# Substitutions in a minibinder against a KANL3/Tex30 domain

The target was the KANL3/Tex30 alpha/beta hydrolase-like domain-containing protein from Euteleostomi.

Target sequence: CLHTYINLVFISLTHGVILTHGAGGDMNYPPLASLASYLAAHGVLCLRFTCKGINLAHRTSVFTTVLKYLKTCKEHKLTGVFLAGRSLGSRAATAVVKSICEADDSFVRGLICLSYPLHSRNKKDKLRDEDLLLIRSPVLFVSGSTDEMCDKSLMENIISKMQSPVQTHWVENANHGMSVKGRTIEDVTEEINKNVLSWIGKTV

Starting binder sequence: LPLRLEDFDPDDFDLVLTIVNLRPAGEPRPPPSRDRFDNDDGDDVDLYAVPARSRPSGGDTVFDEQAVFIRR

Backbone model:
């Protein structure tokens, strides 16, 4: 809509997204590269990084280092950033947002969780929701409606308890990897990219 | 130390980043740079920022990729 378009023009070249991959991947995972190009095409700087390993505390520490780099970087004079991650990367991003909510940091403008892994594939009775319940920054969730690691009813229940302003986008019939029968990965990625950009424009 | 992208082996570094941004076509690309970065944990790390892929975005702007390599 016109209001969202005006906001995106206003935030051009002054805002960025820090984006990381899930377990076992790297920053060159094609949907992440596509999102980065899409954001840059609309004036939103995108930093992607690779962090080897599956240890959440380590990935959180690396994400924090990247944030500090970009915040103090003289070559890219940003006034705000969004922290983003896919799967395990979204848990690391959430942990970073939690730590900065206590530090009264206005540089981080929001959190983007792509395929947040709320629970394991076969065990829905233990939820990875602790950090989500403690943050206050705006949050976008983009998840598949059939995601084996994020039951929609369970996630909506957690969202009702969160202190953050939350928007969700459920990609119809998509699994954890964002595969949808009858749709190409490029088509699904385009839906996700548009939703992320639209949300950034509304949240600035 | 090497200042060209092909001289950097990602396996020699603790952290590799890619930054994608727009640059006006008439402006020169930033040159390669080296810096030291203090992460408040008492660790000084070497940071190398080098130009990477550059491609048209349409009109008067260019997509620039910058690679950043960080090691202790």
């Amino acid at each position: 809509c016109l209001h969202t378009y005006i906001n995106l023009v206003f935030i051009s070249l002054t805002h960025g997204v820090i984006l990381t991959h899930g377990a076992g991947g790297d920053m060159n995972y094609p949907p992440l590269a596509s999102l980065a190009s899409y954001l840059a095409a609309h004036g939103v700087l995108c930093l992607r990084f690779t962090c080897k390993g599956i240890n959440l505390a380590h990935r959180t520490s690396v994400f924090t280092t990247v944030l500090k780099y970009l915040k103090t970087c003289k070559e890219h004079k940003l006034t705000g950033v969004f922290l983003a991650g896919r799967s395990l990367g979204s848990r690391a991003a959430t942990a970073v947002v939690k730590s900065i909510c206590e530090a009264d940091d206005s540089f981080v403008r929001g959190l983007i969780c792509l395929s947040y892994p709320l629970h394991s594939r076969n065990k829905k009775d233990k939820l990875r929701d602790e950090d989500l319940l403690l943050i206050r920054s705006p949050v976008l969730f983009v998840s598949g409606s059939t995601d084996e690691m994020c039951d929609k009813s369970l996630m909506e229940n957690i969202i009702s308890k969160m202190q953050s302003p939350v928007q969700t986008h459920w990609v119809e019939n998509a699994n954890h990897g964002m595969s949808v029968k009858g749709r190409t990965i490029e088509d699904v990625t385009e839906e996700i990219n548009k939703n992320v950009l639209s949300w950034i424009g509304k949240t600035v | 130390l090497p200042l060209r992208l092909e001289d950097f082996d990602p396996d020699d570094f603790d952290l590799v980043l890619t930054i994608v941004n727009l640059r006006p076509a008439g402006e020169p690309r930033p040159p390669p740079s080296r810096d030291r970065f203090d992460n408040d944990d008492g660790d000084d790390v070497d940071l190398y920022a080098v130009p990477a892929r550059s491609r048209p975005s349409g009109g008067d702007t260019v997509f620039d990729e910058q690679a950043v390599f960080i090691r202790r």

All structures and outcomes here were predicted computationally, and none was tested by experiment.

## Leu15→Glu, Ile19→Val and Phe37→Tyr

Predicted affinity fell with this triple substitution. In the starting binder, Leu15 lay against target Phe49, Val62 and Val66, Ile19 against target Leu45, Leu47 and His76, and Phe37 against target Lys68 and Tyr69. The mutant could not be placed reliably. A charge facing a hydrophobic patch made Glu15 a plausible cause, though it was not tested alone.

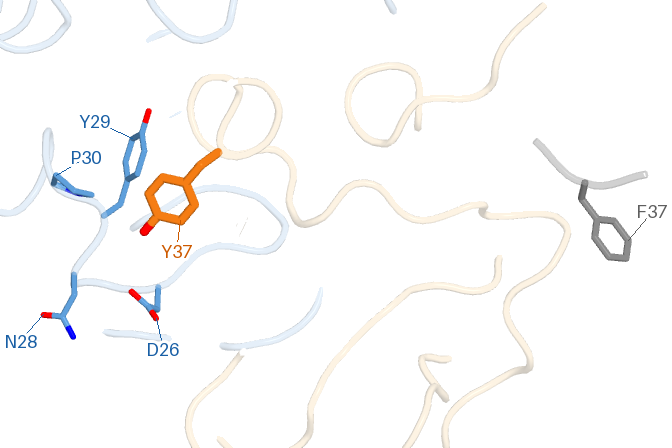
Binder Phe37→Tyr (old side chain gray, new orange) near target Asp26, Asn28, Tyr29 and Pro30 (blue), with the old binder overlaid on the new pose. Here and below, any dashes link polar atoms that lie close in one sampled model; the text follows the consensus of the predictions, so the two can differ.

## Leu15→Met, Leu17→Gln and Asp40→Ser

These substitutions also lowered predicted affinity, and left the binding mode uncertain. Binder Leu17 had nestled among target Leu47, Phe49, Val66 and Tyr69, sharing a patch with binder Leu15, while binder Asp40 had formed a salt bridge with target Lys68. Polar glutamine probably suited that patch poorly, but any of the changes could have contributed.

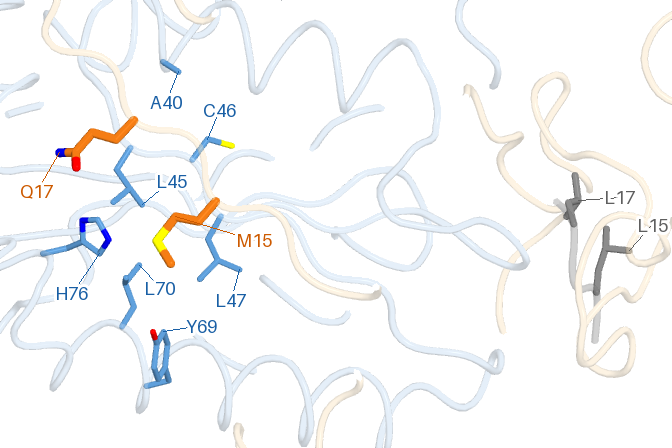
Binder Leu15→Met and Leu17→Gln, overlaid in the new pose near target Leu45, Leu47 and Tyr69.

## Ile19→Met

With Ile19→Met alone, predicted affinity fell. The isoleucine had reached from the binder's first strand to target Leu45, Leu47 and His76. Methionine kept the hydrophobic character, and without a dependable model of the mutant, the contacts offered no explanation.

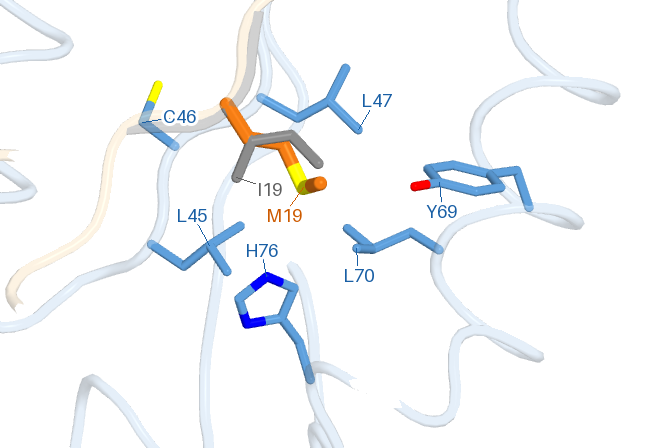
Binder Ile19→Met beside target Leu45, Leu47 and His76.

## Leu17→Tyr, Asn39→Tyr and Leu47→Pro

This mutant lost predicted affinity and had no convincing placement. Binder Leu17 and Leu47 had both touched target Tyr69, and binder Asn39 had made a backbone hydrogen bond to target Lys68. Tyrosine may have crowded position 17, or proline, which lacks an amide hydrogen, may have disturbed the binder's third strand.

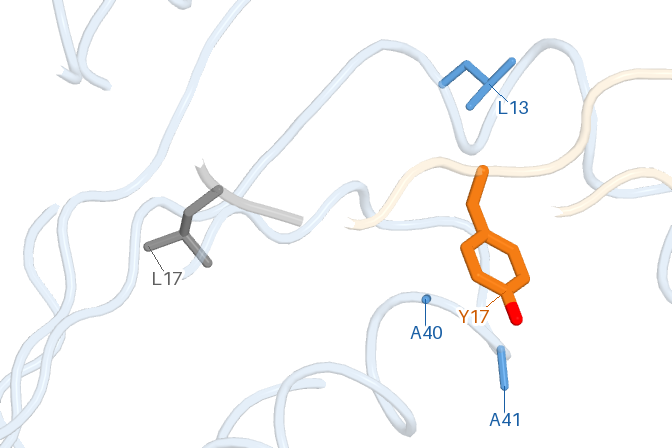
Binder Leu17→Tyr, overlaid in the new pose near target Leu13, Ala40 and Ala41.

## Phe63→Leu

Predicted affinity rose sharply with Phe63→Leu, and this mutant replaced the start as the parent sequence. Both side chains, on the binder's fourth strand, rested on Ala40 and Ala41 of a target helix, so their contact partners did not explain the gain. The smaller leucine may have fitted that alanine surface more comfortably than a rigid ring.

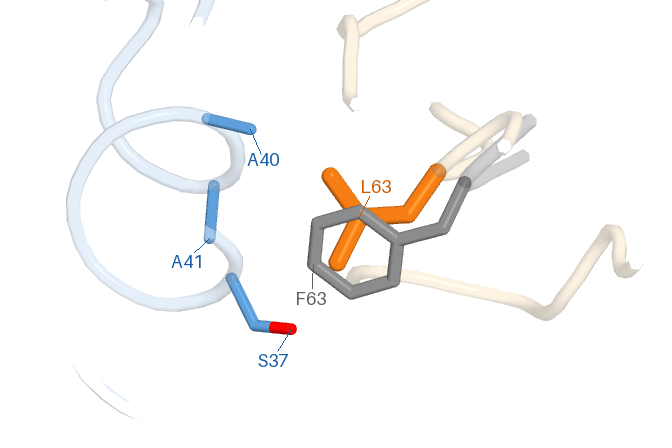
Binder Phe63→Leu beside target Ser37, Ala40 and Ala41.

## Ile19→Val, Phe37→Leu and Leu47→Ile

Together these left predicted affinity about level, and the parent sequence was kept. Binder Val19 and Ile47 retained their predecessors' partners. Binder Leu37 still met target Lys68 but no longer Thr65 or Tyr69, and binder Asp38 lost its backbone hydrogen bond to that lysine. Those second-strand contacts seemed dispensable in this setting.

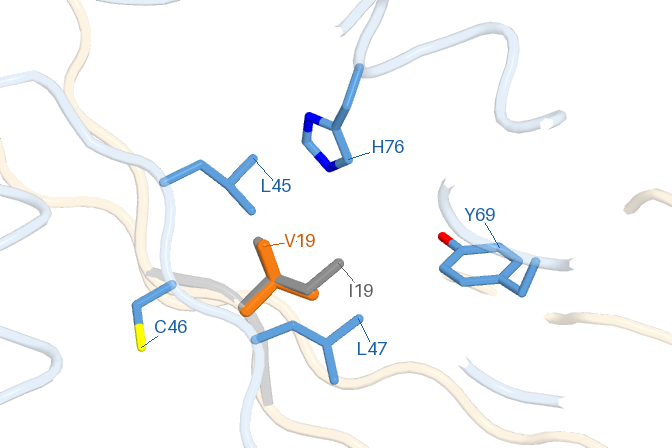
Binder Ile19→Val beside target Leu45, Leu47 and His76.

## Asn21→Phe and Asp38→Asn

Predicted affinity hardly moved, and the pair was not adopted. Binder Phe21 kept the asparagine's contact with target Leu45 and also reached target His76. Binder Asn38 preserved the backbone hydrogen bond to target Lys68, as expected for a main-chain interaction, while binder Phe37 lost touch with target Thr65.

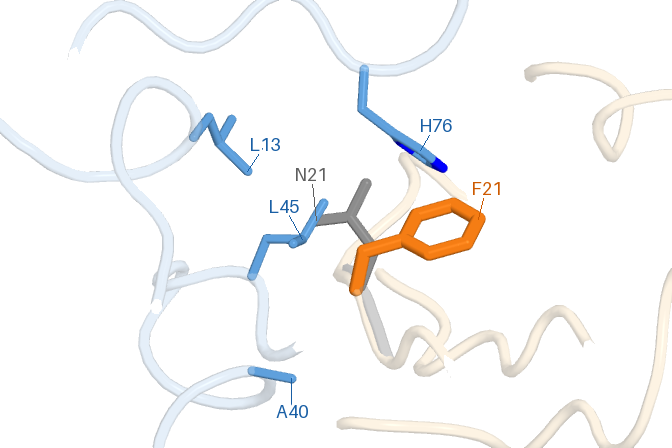
Binder Asn21→Phe beside target Leu45 and His76.

## Val20→Ser, Arg34→Tyr and Asn39→Asp

This mutant roughly matched the parent sequence in predicted affinity and was set aside. Binder Ser20 kept the main-chain hydrogen bond with target Cys46 but touched target Ala36 instead of Ala40. Binder Tyr34 and Asp39 made no lasting target contact. Among shifts elsewhere, binder Glu65 gained a salt bridge with target Arg48 and binder Val68 left target Tyr69, so gains and losses may have cancelled.

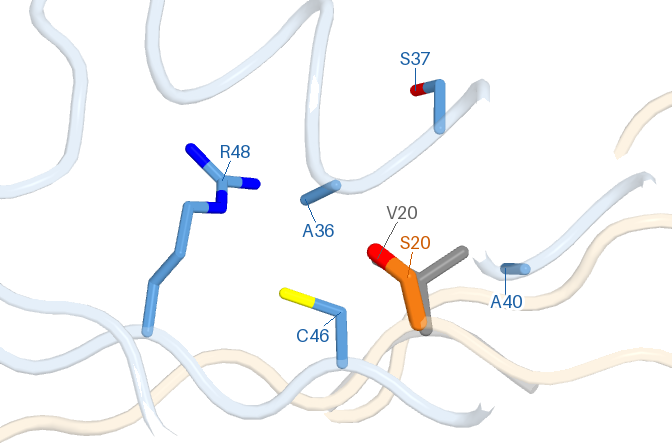
Binder Val20→Ser beside target Ala36, Ala40 and Cys46.

## Leu22→Arg and Val68→Met

A steep fall in predicted affinity followed these substitutions. In the parent sequence, Leu22 covered target Ala41 and Val68 leaned on target Tyr69, whereas the mutant had no trustworthy pose. A long, charged arginine may have been a poor match for the small nonpolar alanine, although methionine could have shared the blame.

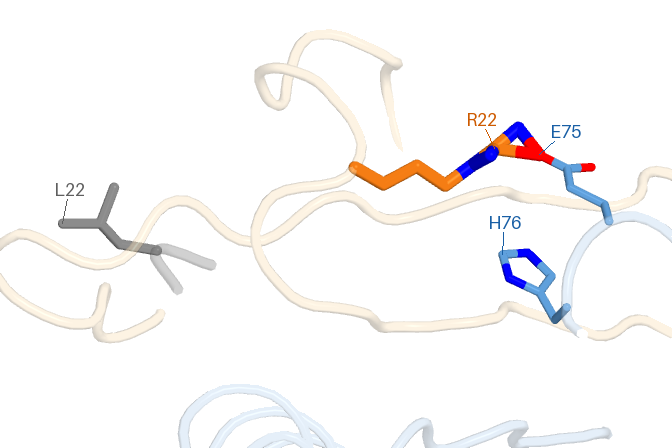
Binder Leu22→Arg, overlaid in the new pose near target Glu75 and His76.

## Leu17→Asp and Asn39→Thr

Predicted affinity dropped far below that of the parent sequence, and no reliable complex emerged. Binder Asn39 had only grazed target Thr65 and Lys68, while binder Leu17 had occupied the hydrophobic patch around target Phe49 and Val66. Aspartate was therefore the likelier cause, since burying a carboxylate without a polar partner is costly.

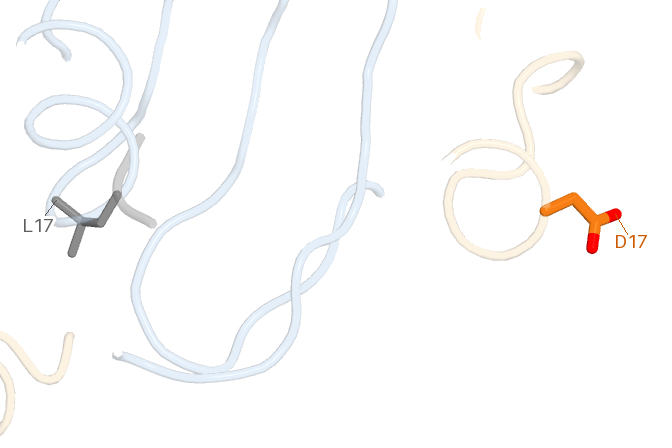
Binder Leu17→Asp, overlaid in the new pose, with no target residue near enough to draw.

## Leu17→Ile, Leu22→Asp and Asn39→Ser

This combination greatly reduced predicted affinity. Binder Ile17 still met target Leu47 and Val66 but lost target Phe49 and Tyr69, suggesting that branching mattered as well as hydrophobicity. Binder Asp22 gave up the leucine's contact with target Ala41 and merely brushed target Ala40 and Gly43. Binder Ser39 remained peripheral. The losses at 17 and 22 could not be weighed separately.

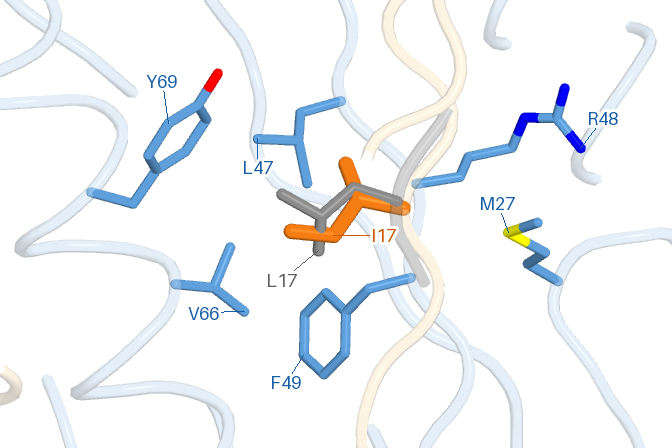
Binder Leu17→Ile beside target Leu47, Phe49, Val66 and Tyr69.

## Val16→Asp and Leu22→Phe

Here too predicted affinity fell heavily, and the binder's position became uncertain. Binder Val16 had rested on target Met27, and binder Leu22 on target Ala41. Aspartate, a poor strand former, may have been unwelcome beside methionine, or phenylalanine may have been too bulky at 22.

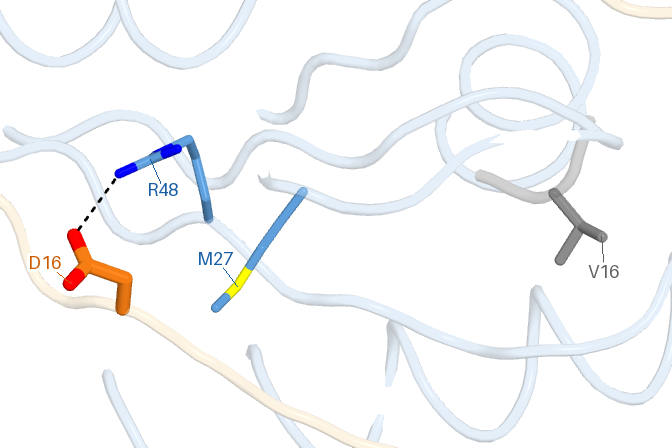
Binder Val16→Asp, overlaid in the new pose near target Met27 and Arg48.

## Ile19→Met and Asn21→Tyr

Predicted affinity held steady with this pair, so the parent sequence stayed. Binder Met19 added target Tyr69 to the isoleucine's partners, and binder Tyr21 touched target His76 as well as Leu45. Methionine had been unfavorable in the starting binder, so its effect apparently depended on context, perhaps on binder Leu63 or Tyr21.

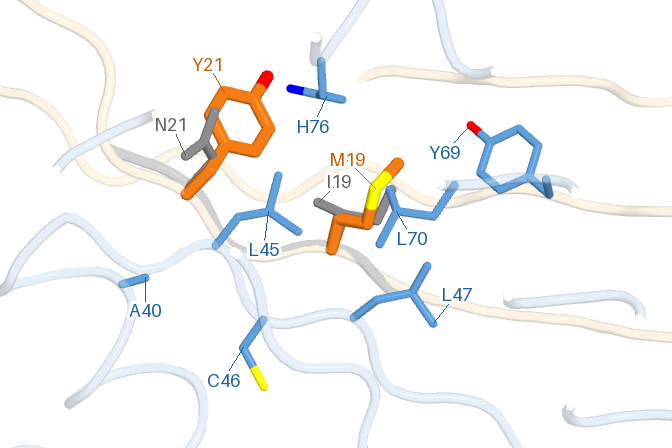
Binder Ile19→Met and Asn21→Tyr beside target Leu45, Leu47, Tyr69 and His76.

## Val20→Ile, Pro30→Tyr and Asp40→Tyr

These substitutions made little difference to predicted affinity and were not retained. Binder Ile20 spread beyond target Ala40 onto Ala36, Ser37 and Cys46. In the binder's loops, Tyr30 added a hydrogen bond to the backbone of target Glu75 and contact with target His76, while Tyr40 traded the salt bridge with target Lys68 for packing. Broader contact brought no evident net benefit.

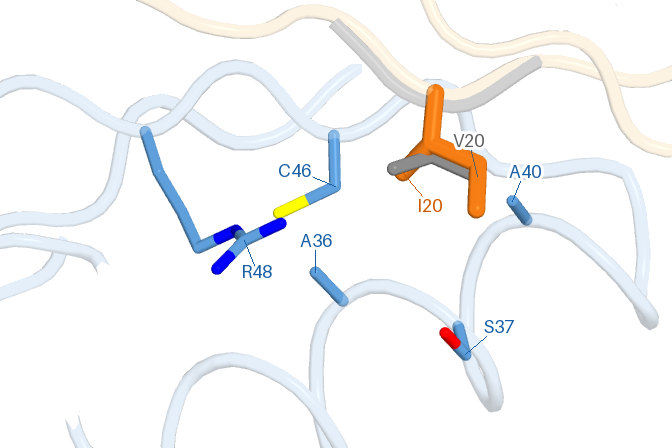
Binder Val20→Ile beside target Ala36, Ser37, Ala40 and Cys46.

## Asp40→Glu

Asp40→Glu left predicted affinity essentially unchanged and was not carried forward. The longer side chain kept its charge but only skimmed target Lys68, losing the salt bridge. That ion pair probably contributed little, as is common where water competes for charged groups.

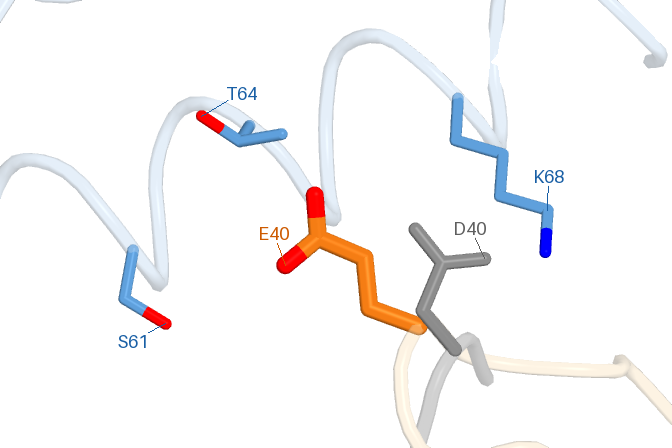
Binder Asp40→Glu beside target Ser61, Thr64 and Lys68.

## Val20→Thr, Asp38→Arg and Ile70→Phe

Predicted affinity rose, and this triple mutant became the parent sequence. Binder Ile70 had made no stable target contact, but Phe70 settled against target Tyr69, while binder Val68 lost that contact. Binder Thr20 kept the valine's interactions and added target Ala36, and binder Arg38 preserved the backbone hydrogen bond to target Lys68. Binder Glu65 also gained a salt bridge with target Arg48. The new aromatic contact was a plausible contributor, but no mutant isolated it.

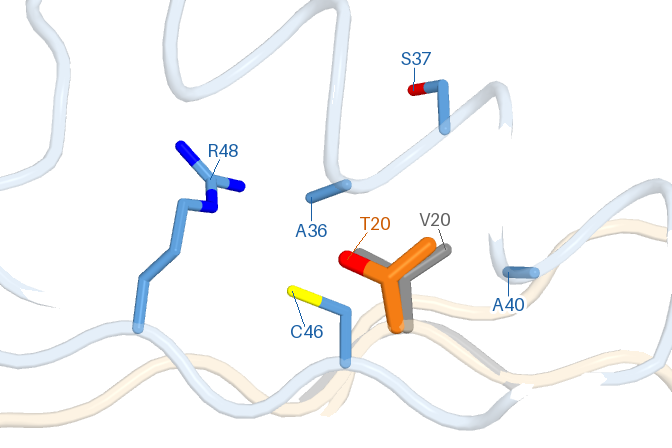
Binder Val20→Thr beside target Ala36, Ala40 and Cys46.

## Asn21→Tyr and Val45→Phe

Adding this pair raised predicted affinity further, and both were kept. Binder Tyr21 extended beyond target Leu45 to His76, while binder Phe45 lightly touched target Thr65, which the valine had not engaged. Binder Asn39 gained packing and a hydrogen bond with that threonine, and binder Asp40 gained packing with target Lys68. Earlier mutants with a ring at 21 had been neutral, so Phe45 may have helped indirectly, though the parent sequence also differed.

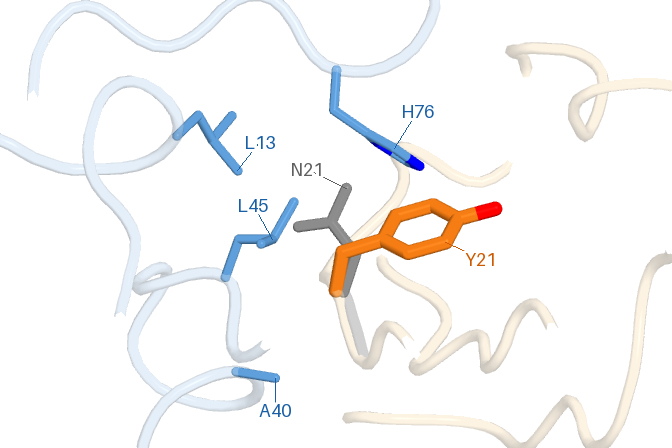
Binder Asn21→Tyr beside target Leu45 and His76.

## The resulting binder

This last mutant was the best overall, with a confidently modelled interface and predicted affinity far above the start. It carried Val20→Thr, Asn21→Tyr, Asp38→Arg, Val45→Phe, Phe63→Leu and Ile70→Phe.

Final binder sequence: LPLRLEDFDPDDFDLVLTITYLRPAGEPRPPPSRDRFRNDDGDDFDLYAVPARSRPSGGDTVLDEQAVFFRR

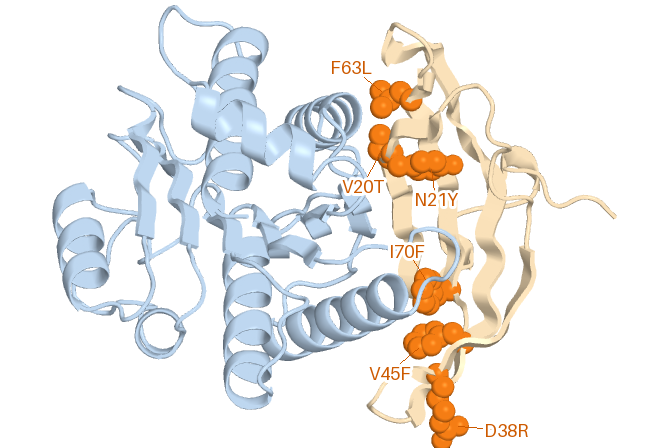
The final complex, with the target pale blue, the binder pale orange and side chains that differ from the start as orange spheres.

## What the predictions favored

The predictions favored a binder strand whose backbone at 16, 18 and 20 paired with target Thr50, Arg48 and Cys46. Binder Leu15, Leu17 and Ile19 covered the hydrophobic surface formed by target Leu45, Leu47, Phe49, Val62, Val66 and Tyr69. Modest nonpolar side chains at 16 and 22 met target Met27 and Ala41.

The clearest preference was for leucine over phenylalanine at binder position 63, against target Ala40 and Ala41. Aromatic residues at 21, 45 and 70, threonine at 20 and arginine at 38 were favored within combinations, leaving their individual worth unresolved. Positions 20, 38 and 40 accepted varied chemistry, and the salt bridge to target Lys68 appeared optional.

The predictions argued against placing charge at binder positions 15, 16, 17 or 22, and against replacing Leu17 or Leu22 even with the other hydrophobic residues tried. Every such mutant lost predicted affinity, although each also carried at least one other substitution.